# Designing a nanobody against a DUF3850 domain-containing protein

The surface this nanobody covers on its target, a DUF3850 domain-containing protein, is made of strands, neighboring loops and part of a helix. We edit the binder and compare each design with the running best, initially the starting sequence. Nothing here is made or tested in a laboratory: structures and binding effects alike are predictions.

Target sequence: MQKTKFKEIGKMTHNLKILPCYFQAVVSGDKKFEIRNDSDRGFQKGDLVMLNEWSEGKFTGNSVMVEITYVTGFEQKQNFVVFGFFIIE

Starting nanobody: QVQLQESGGGLVQAGGSLRLSCAASRSILRRYTMNWYRQPPGMQRELVATINPFDFIYYADSVKGRFTISRDRARNTVYLQMNSLKPEDTGVYYCNARRPISRTGEFYDYWGQGTQVTVSS

A model of the two together, with the target as the first chain:
């Protein structure tokens, strides 16, 4: 990201639910991507995502925050993207 | 170091209302997810409500429609408005501030001392 007006001001934030097995893979560093429907979200490089661990219809209380580094729809079903990320903090 | 102080608990008749407050010792609400937990007598602590920095709000099924979590960022305070209270809402209510898990897997949270809520029949 570049200039003040387009750097960090106005970046989108997202909340996503994630199952415990995938959450653990993200926390461990093994999983650095997500595949998500993007029809109504507009995931872009630089966006922040809170991955909220969700088990059996309940928030577990655990989350991990990530920043999107790359987004592609290549070879995906319509409206789906793969986005890569790294853990913030 | 962050310290959390709950207030607003007490004895109330069923059908009544209480508002719990959780004041933080410094500005944390833009970085920390704020949770209310409760521990009913003889039971394990359970998550009641959540508000995170990105405006995610969660309620346990047992309190949906009756409890409302909110915050005042200027006062570093989180509230739990509890309406239509039932005897089963009795317990110690804890405020919890939790940062997202770090790159090293480290887990950071802070707990208040708890405030007793007793709902009589």
């Amino acid at each position: 990201m570049q200039k003040t007006k387009f750097k960090e001001i106005g970046k989108m934030t997202h909340n996503l639910k994630i199952l415990p097995c995938y959450f653990q893979a993200v926390v461990s560093g093994d999983k650095k991507f997500e595949i998500r429907n993007d029809s109504d979200r507009g995931f872009q490089k630089g966006d922040l995502v809170m991955l909220n661990e969700w088990s059996e219809g309940k928030f577990t209380g655990n989350s991990v925050m990530v920043e999107i580094t790359y987004v592609t729809g290549f070879e995906q079903k319509q409206n789906f993207v793969v986005f890569g990320f790294f853990i913030i903090e | 170091q962050v310290q959390l102080q709950e207030s607003g608990g007490g004895l109330v008749q069923a059908g009544g209302s209480l508002r719990l407050s959780c004041a933080a010792s410094r500005s944390i609400l833009r970085r920390y997810t704020m949770n209310w937990y409760r521990q009913p007598p003889g039971m394990q602590r359970e998550l009641v409500a959540t508000i995170n920095p990105f405006d995610f709000i969660y309620y346990a099924d047992s309190v949906k429609g009756r409890f409302t979590i909110s915050r005042d960022r200027a006062r570093n305070t989180v509230y739990l408005q509890m309406n239509s209270l039932k005897p089963e809402d009795t317990g110690v209510y804890y405020c919890n501030a939790r940062r997202p898990i770090s790159r090293t897997g480290e887990f950071y949270d802070y707990w208040g001392q708890g405030t007793q809520v007793t709902v009589s029949s």

Residues are numbered sequentially along each chain, without an antibody numbering scheme. Edits are always in the binder, within its CDR loops.

## Design 1: N52S and F54Y

In CDR2, N52 hydrogen-bonds to target N15. F54 does so through its backbone, while its ring lies against target T13, L48, M50 and M65. What happens with serine and tyrosine here?

Prediction: The design scores far below the start. The pose shifts, both bonds to target N15 disappear, and Y54 keeps only the methionines. A shorter side chain at 52 or a hydroxyl in a greasy patch could be responsible.

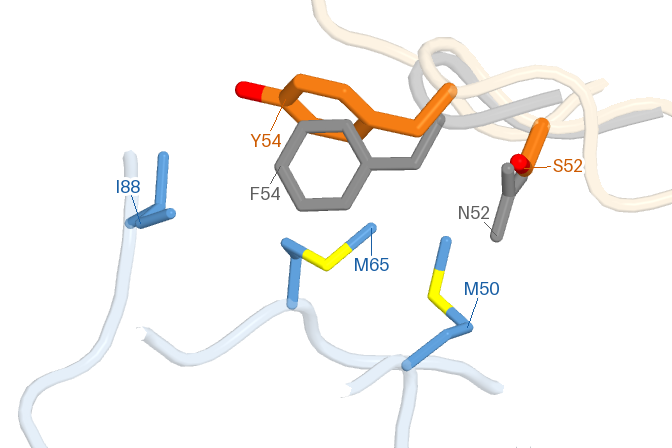
N52S and F54Y near target M50, M65 and I88, with the old binder laid onto the new pose, old side chains gray, new ones orange and target residues blue. The close-ups each come from a single predicted structure, whose polar contacts are dashed; the description keeps to bonds found in a majority of the models.

## Design 2: N52D and Y58W

Binder N52 bonds to target N15, and Y58, also in CDR2, rests against target W54, K58 and F59. How do an acid and a larger ring fare?

Prediction: The pair is computed to be strongly unfavorable, and no reliable pose emerges. Aspartate cannot donate a hydrogen bond as asparagine can, and tryptophan may crowd its neighbors, but there are no contacts to confirm either idea.

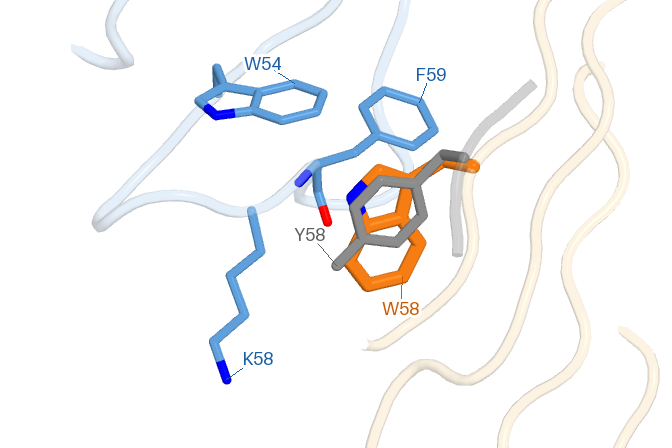
Y58W beside target W54, K58 and F59.

## Design 3: T50D and Y58W

CDR2's T50 touches target F59, as does Y58, which also reaches target W54 and K58. What if tryptophan is paired with an aspartate at 50?

Prediction: This scores far below the start, again without a trustworthy pose. A charge against an aromatic face is plausibly costly, though the shared Y58W could explain both this result and the previous one.

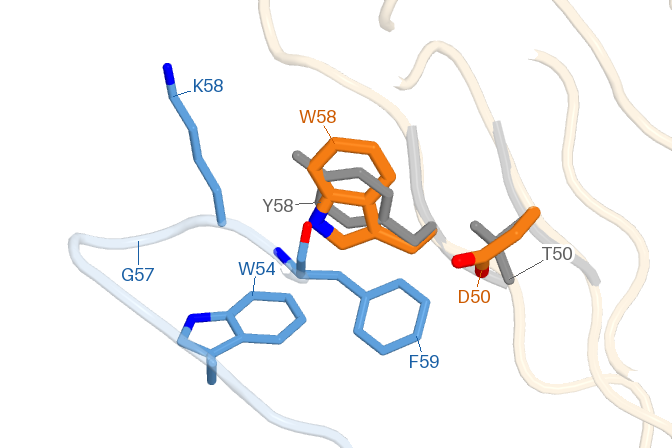
Y58W and T50D laid onto the earlier design's pose, near target W54, G57, K58 and F59.

## Design 4: F54L and S102I

F54 covers target T13, L48, M50 and M65, while S102 in CDR3 only grazes target I87 and E89. What do two aliphatic side chains do?

Prediction: The design scores above the start and becomes the running best. L54 keeps the old contacts, including the backbone bond to target N15, and adds target V49. I102 settles against target I87 and E89. Binder R31 and N35 gain bonds to the backbone of target E89 and G61, respectively, although P100 and I101 lose some packing. A closer nonpolar fit at either edited site may explain the gain.

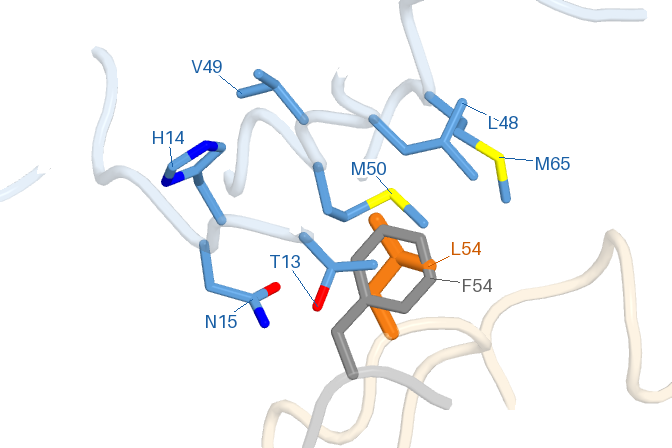
F54L among target T13, N15, L48, V49, M50 and M65.

## Design 5: Y58V and P100V

Y58 now leans on target W54 and F59, and P100 in CDR3 on target V27 and V64. Can valine stand in for both?

Prediction: The edits are computed to be highly unfavorable, leaving the pose uncertain. Valine offers less surface than tyrosine and lacks proline's backbone constraint; either loss might matter.

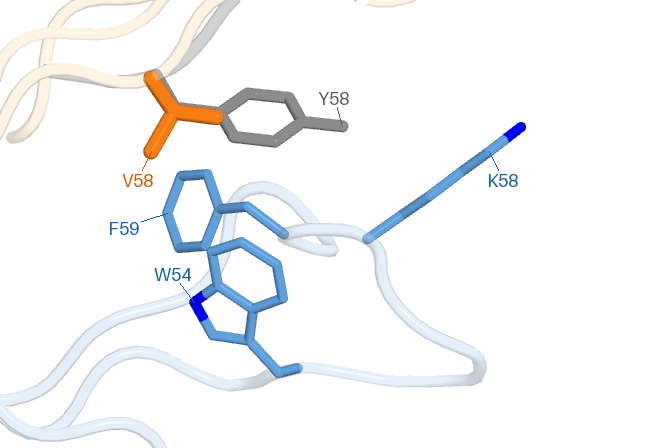
Y58V beside target W54, K58 and F59.

## Design 6: Y58F and I102T

Y58 contacts target W54 and F59, and I102 contacts target I87 and E89. What follows from removing a hydroxyl at one site and introducing one at the other?

Prediction: The result falls far below the running best. F58 keeps its aromatic partners and adds target K58, but T102 merely brushes target V27 and E89. Binder N35 also loses its bond to target G61. Lost nonpolar packing at 102 is a plausible cause, though Y58F may contribute.

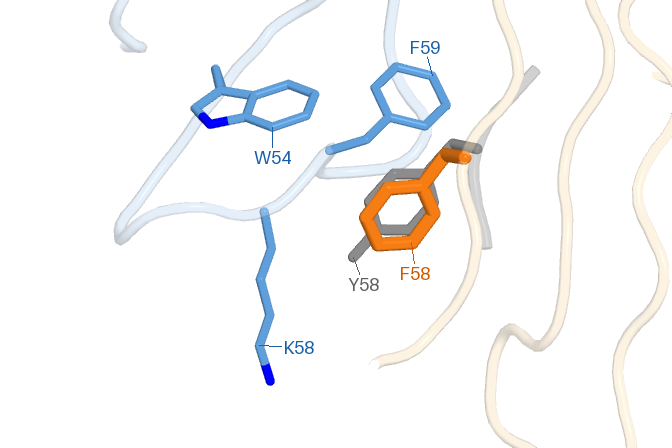
Y58F with target W54, K58 and F59.

## Design 7: T33Q and L54I

T33 in CDR1 touches target F59, while L54 sits among target T13, L48, V49, M50 and M65. How do a longer polar residue and leucine's isomer compare?

Prediction: They score far below the running best. Q33 bonds to target S63 and the backbone of target G61, but I54 loses target L48, V49 and the backbone bond to target N15. Binder N52 loses its hydrogen bonds too. Isoleucine branches closer to the backbone, which may unseat CDR2.

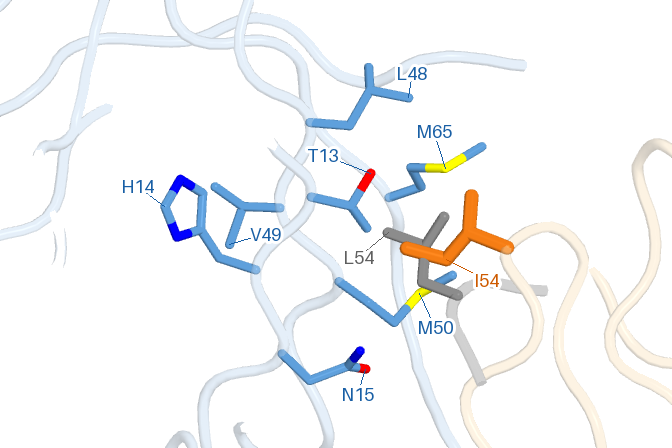
L54I among target T13, N15, L48, V49, M50 and M65.

## Design 8: T33S and F107Y

T33 rests on target F59, and F107 in CDR3 on target F23 and N62. What is the effect of one methyl fewer and one hydroxyl more?

Prediction: The combination is computed to be strongly unfavorable. Y107 keeps the same partners, but S33 leaves target F59 and only skims target S63. Binder N35 loses its bond to target G61. Threonine's methyl may help seat this region, although an effect of the tyrosine cannot be excluded.

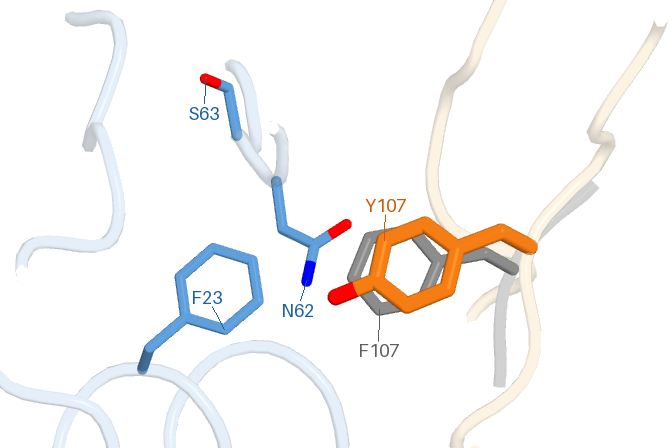
F107Y near target F23, N62 and S63.

## Design 9: P53T and Y58F

Within CDR2, P53 lies against target M50 and M65, and Y58 against target W54 and F59. How does the loop respond to threonine and phenylalanine?

Prediction: This design scores far below the running best. T53 scarcely reaches the methionines, F58 retains only target F59, and binder L54 loses target T13 and its backbone bond to target N15. Proline may hold the loop in shape, but Y58F also appears in design 6, so the cause is unresolved.

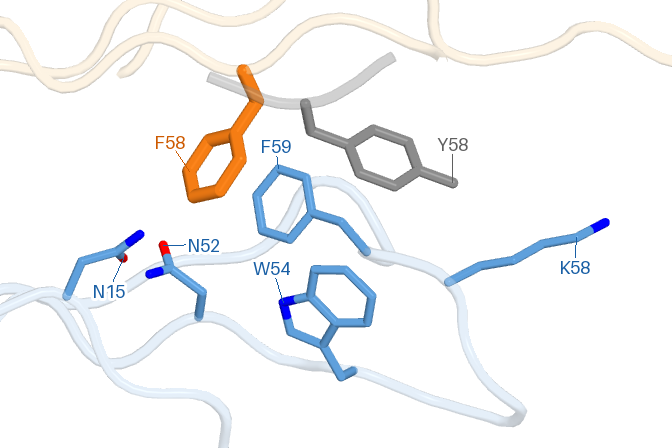
Y58F near target N15, N52, W54, K58 and F59.

## Design 10: R31H and R103Q

R31 in CDR1 lies along target E89 and bonds to its backbone. R103 in CDR3 makes a backbone-to-backbone bond with target V27. What happens when both arginines go?

Prediction: The design scores below the running best. Q103 preserves the backbone bond, whereas H31 makes only slight contact with target E89. Histidine may offer too little in place of arginine, or the charge at 103 may matter.

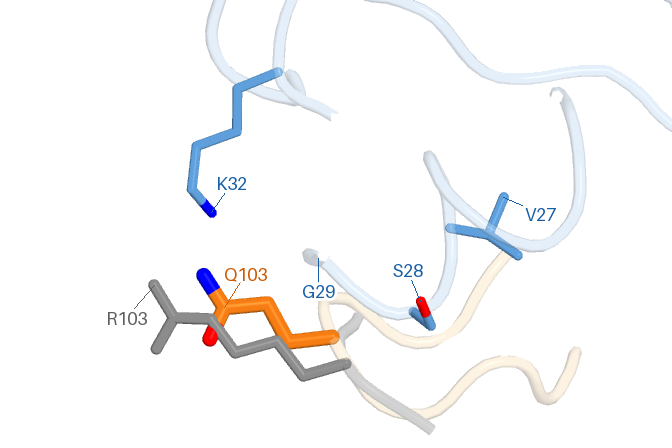
R103Q near target V27, S28, G29 and K32.

## Design 11: R31L and I102A

R31 bonds to the backbone of target E89, and I102 packs against target I87 and E89. Where do leucine and alanine leave the design?

Prediction: The pair is computed to be favorable and is carried forward as the running best. L31 only brushes target M65, I88 and E89, while A102 keeps both of isoleucine's partners. Binder T104 and G105 gain backbone-to-backbone bonds with target V27. The smaller alanine may let CDR3 approach the helix, though neither edit is tested alone.

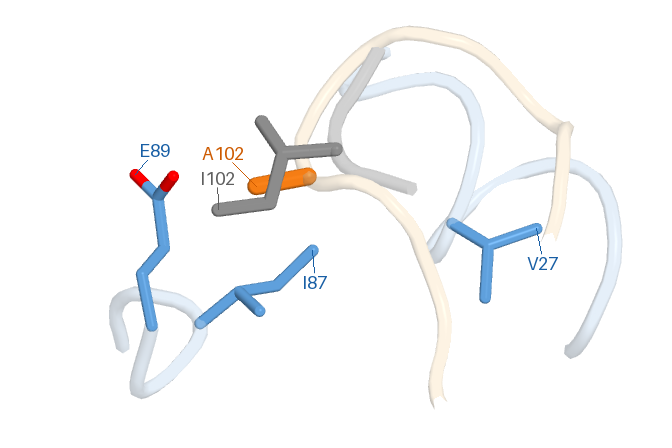
I102A with target V27, I87 and E89.

## Design 12: A102S and F107Y

A102 touches target I87 and E89, and F107 touches target F23 and N62. What does a hydroxyl on each do?

Prediction: The outcome is computed to be unfavorable. S102 gains a hydrogen bond to target E89 but gives up target I87, and binder T104 and G105 lose their bonds to target V27. Y107 keeps its contacts. The new bond apparently does not repay the disturbance to CDR3.

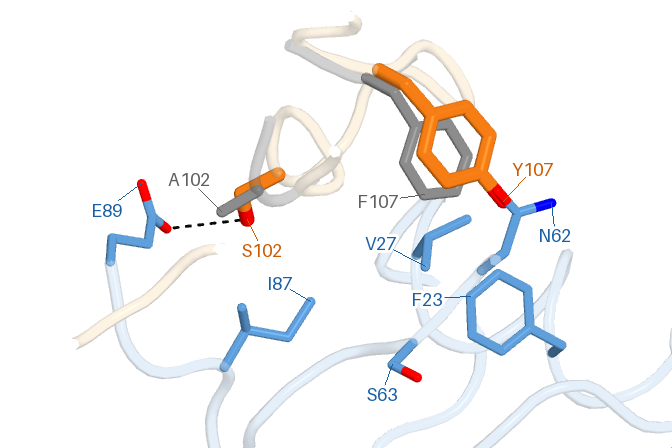
A102S and F107Y near target F23, V27, N62, I87 and E89.

## Design 13: L31N and R98T

L31 grazes target M65, I88 and E89, while R98 in CDR3 both packs against and bonds to target N62. How do two compact polar residues perform?

Prediction: They score far below the running best. N31 just skims target E89, and T98 hardly reaches target G61 and N62. Threonine is probably too short to cover this site, although the polar residue at 31 may also cost something.

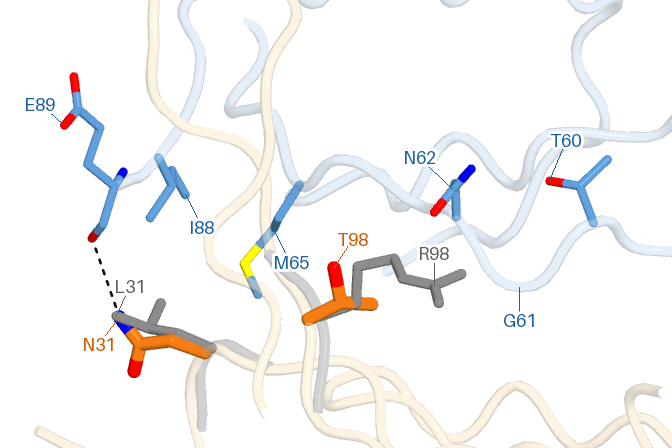
R98T and L31N near target G61, N62, M65, I88 and E89.

## Design 14: T33I and P53V

T33 contacts target F59, and P53 contacts target M50 and M65. What do branched hydrophobic residues bring?

Prediction: The edits are computed to be highly unfavorable. I33 moves to target S63, V53 retains only a trace of contact with target M50, and binder T104 and G105 lose their bonds to target V27. Shape seems to matter here more than hydrophobicity alone.

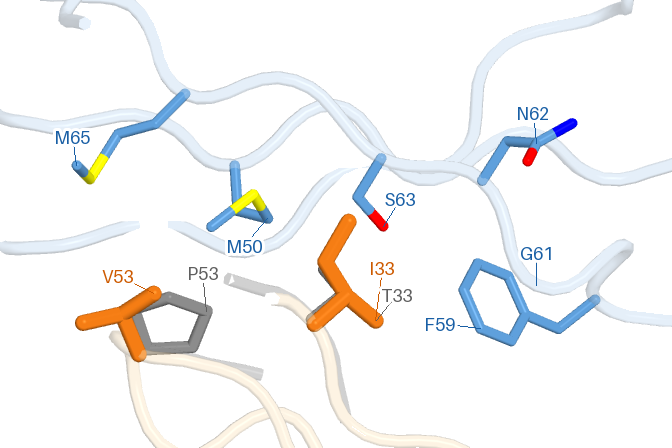
T33I and P53V near target M50, F59, S63 and M65.

## Design 15: D55N and R98M

D55 in CDR2 lightly touches target N15, and R98 bonds to and lies against target N62. What comes of neutralizing both?

Prediction: The design scores about level with the running best, which stays in place. N55 remains peripheral, and M98 packs against target N62 without the hydrogen bond. Binder Y37 gains a bond to the backbone of target T60. Alongside design 13, this suggests that length matters more than charge at 98.

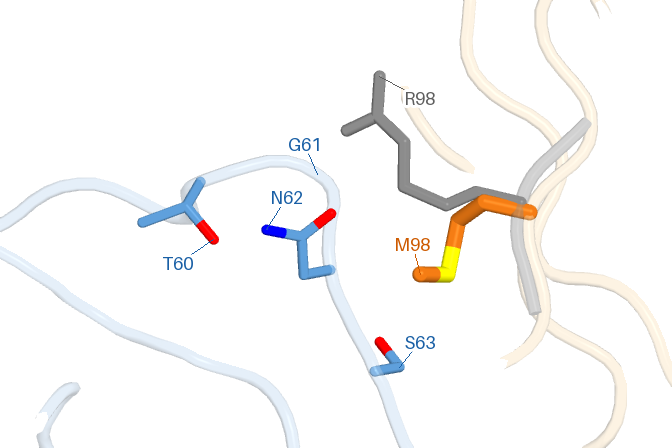
R98M near target T60, G61, N62 and S63.

## Design 16: T50E and T104S

T50 rests against target F59, and T104 bonds backbone-to-backbone with target V27. How do glutamate and serine fit?

Prediction: This scores far below the running best. S104 keeps its bond, but E50 shifts to target G61. Binder L47 loses target F59, and binder F56 and Y58 lose target W54. The acid probably disrupts this aromatic patch, consistent with design 3.

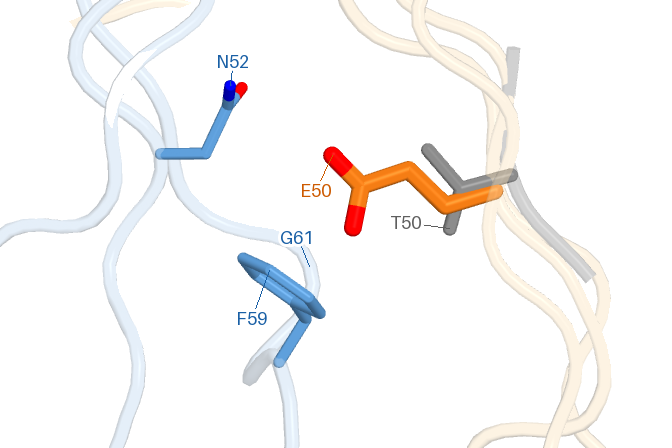
T50E near target N52, F59 and G61.

## The best design

Design 11 is the overall best. It differs from the start by R31L, F54L and S102A, and scores far above it, with a confidently predicted interface.

Final nanobody: QVQLQESGGGLVQAGGSLRLSCAASRSILRLYTMNWYRQPPGMQRELVATINPLDFIYYADSVKGRFTISRDRARNTVYLQMNSLKPEDTGVYYCNARRPIARTGEFYDYWGQGTQVTVSS

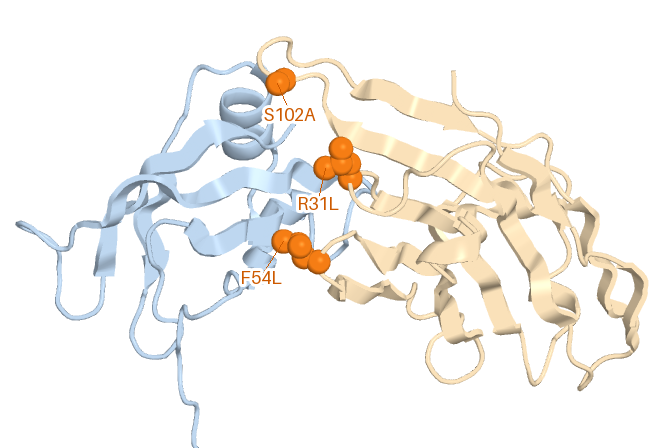
The final complex, target pale blue and binder pale orange, with side chains that differ from the start as orange spheres.

## What this target wants

Because the edits come in pairs, these preferences are inferences. On the strands around target M50 and M65, the predictions favor binder P53 and L54, with binder N52 and the backbone of L54 bonding to target N15. Around target W54 and F59, they favor keeping the binder's aromatic F56 and Y58 and its small threonines at 33 and 50.

In CDR3, the predictions favor a long side chain at 98 against target N62, proline at 100, a nonpolar residue at 102 against target I87, and phenylalanine at 107 against target F23. Alanine at 102, paired with leucine at 31, accompanies backbone bonds from binder residues 103 to 105 to target V27.

They argue against acids at binder 50, tyrosine or isoleucine at 54, hydroxyls at 102 and 107, and the replacements tried at 33, 52, 53 and 58. A new hydrogen bond is not expected to help if it displaces the packing and backbone contacts already in place.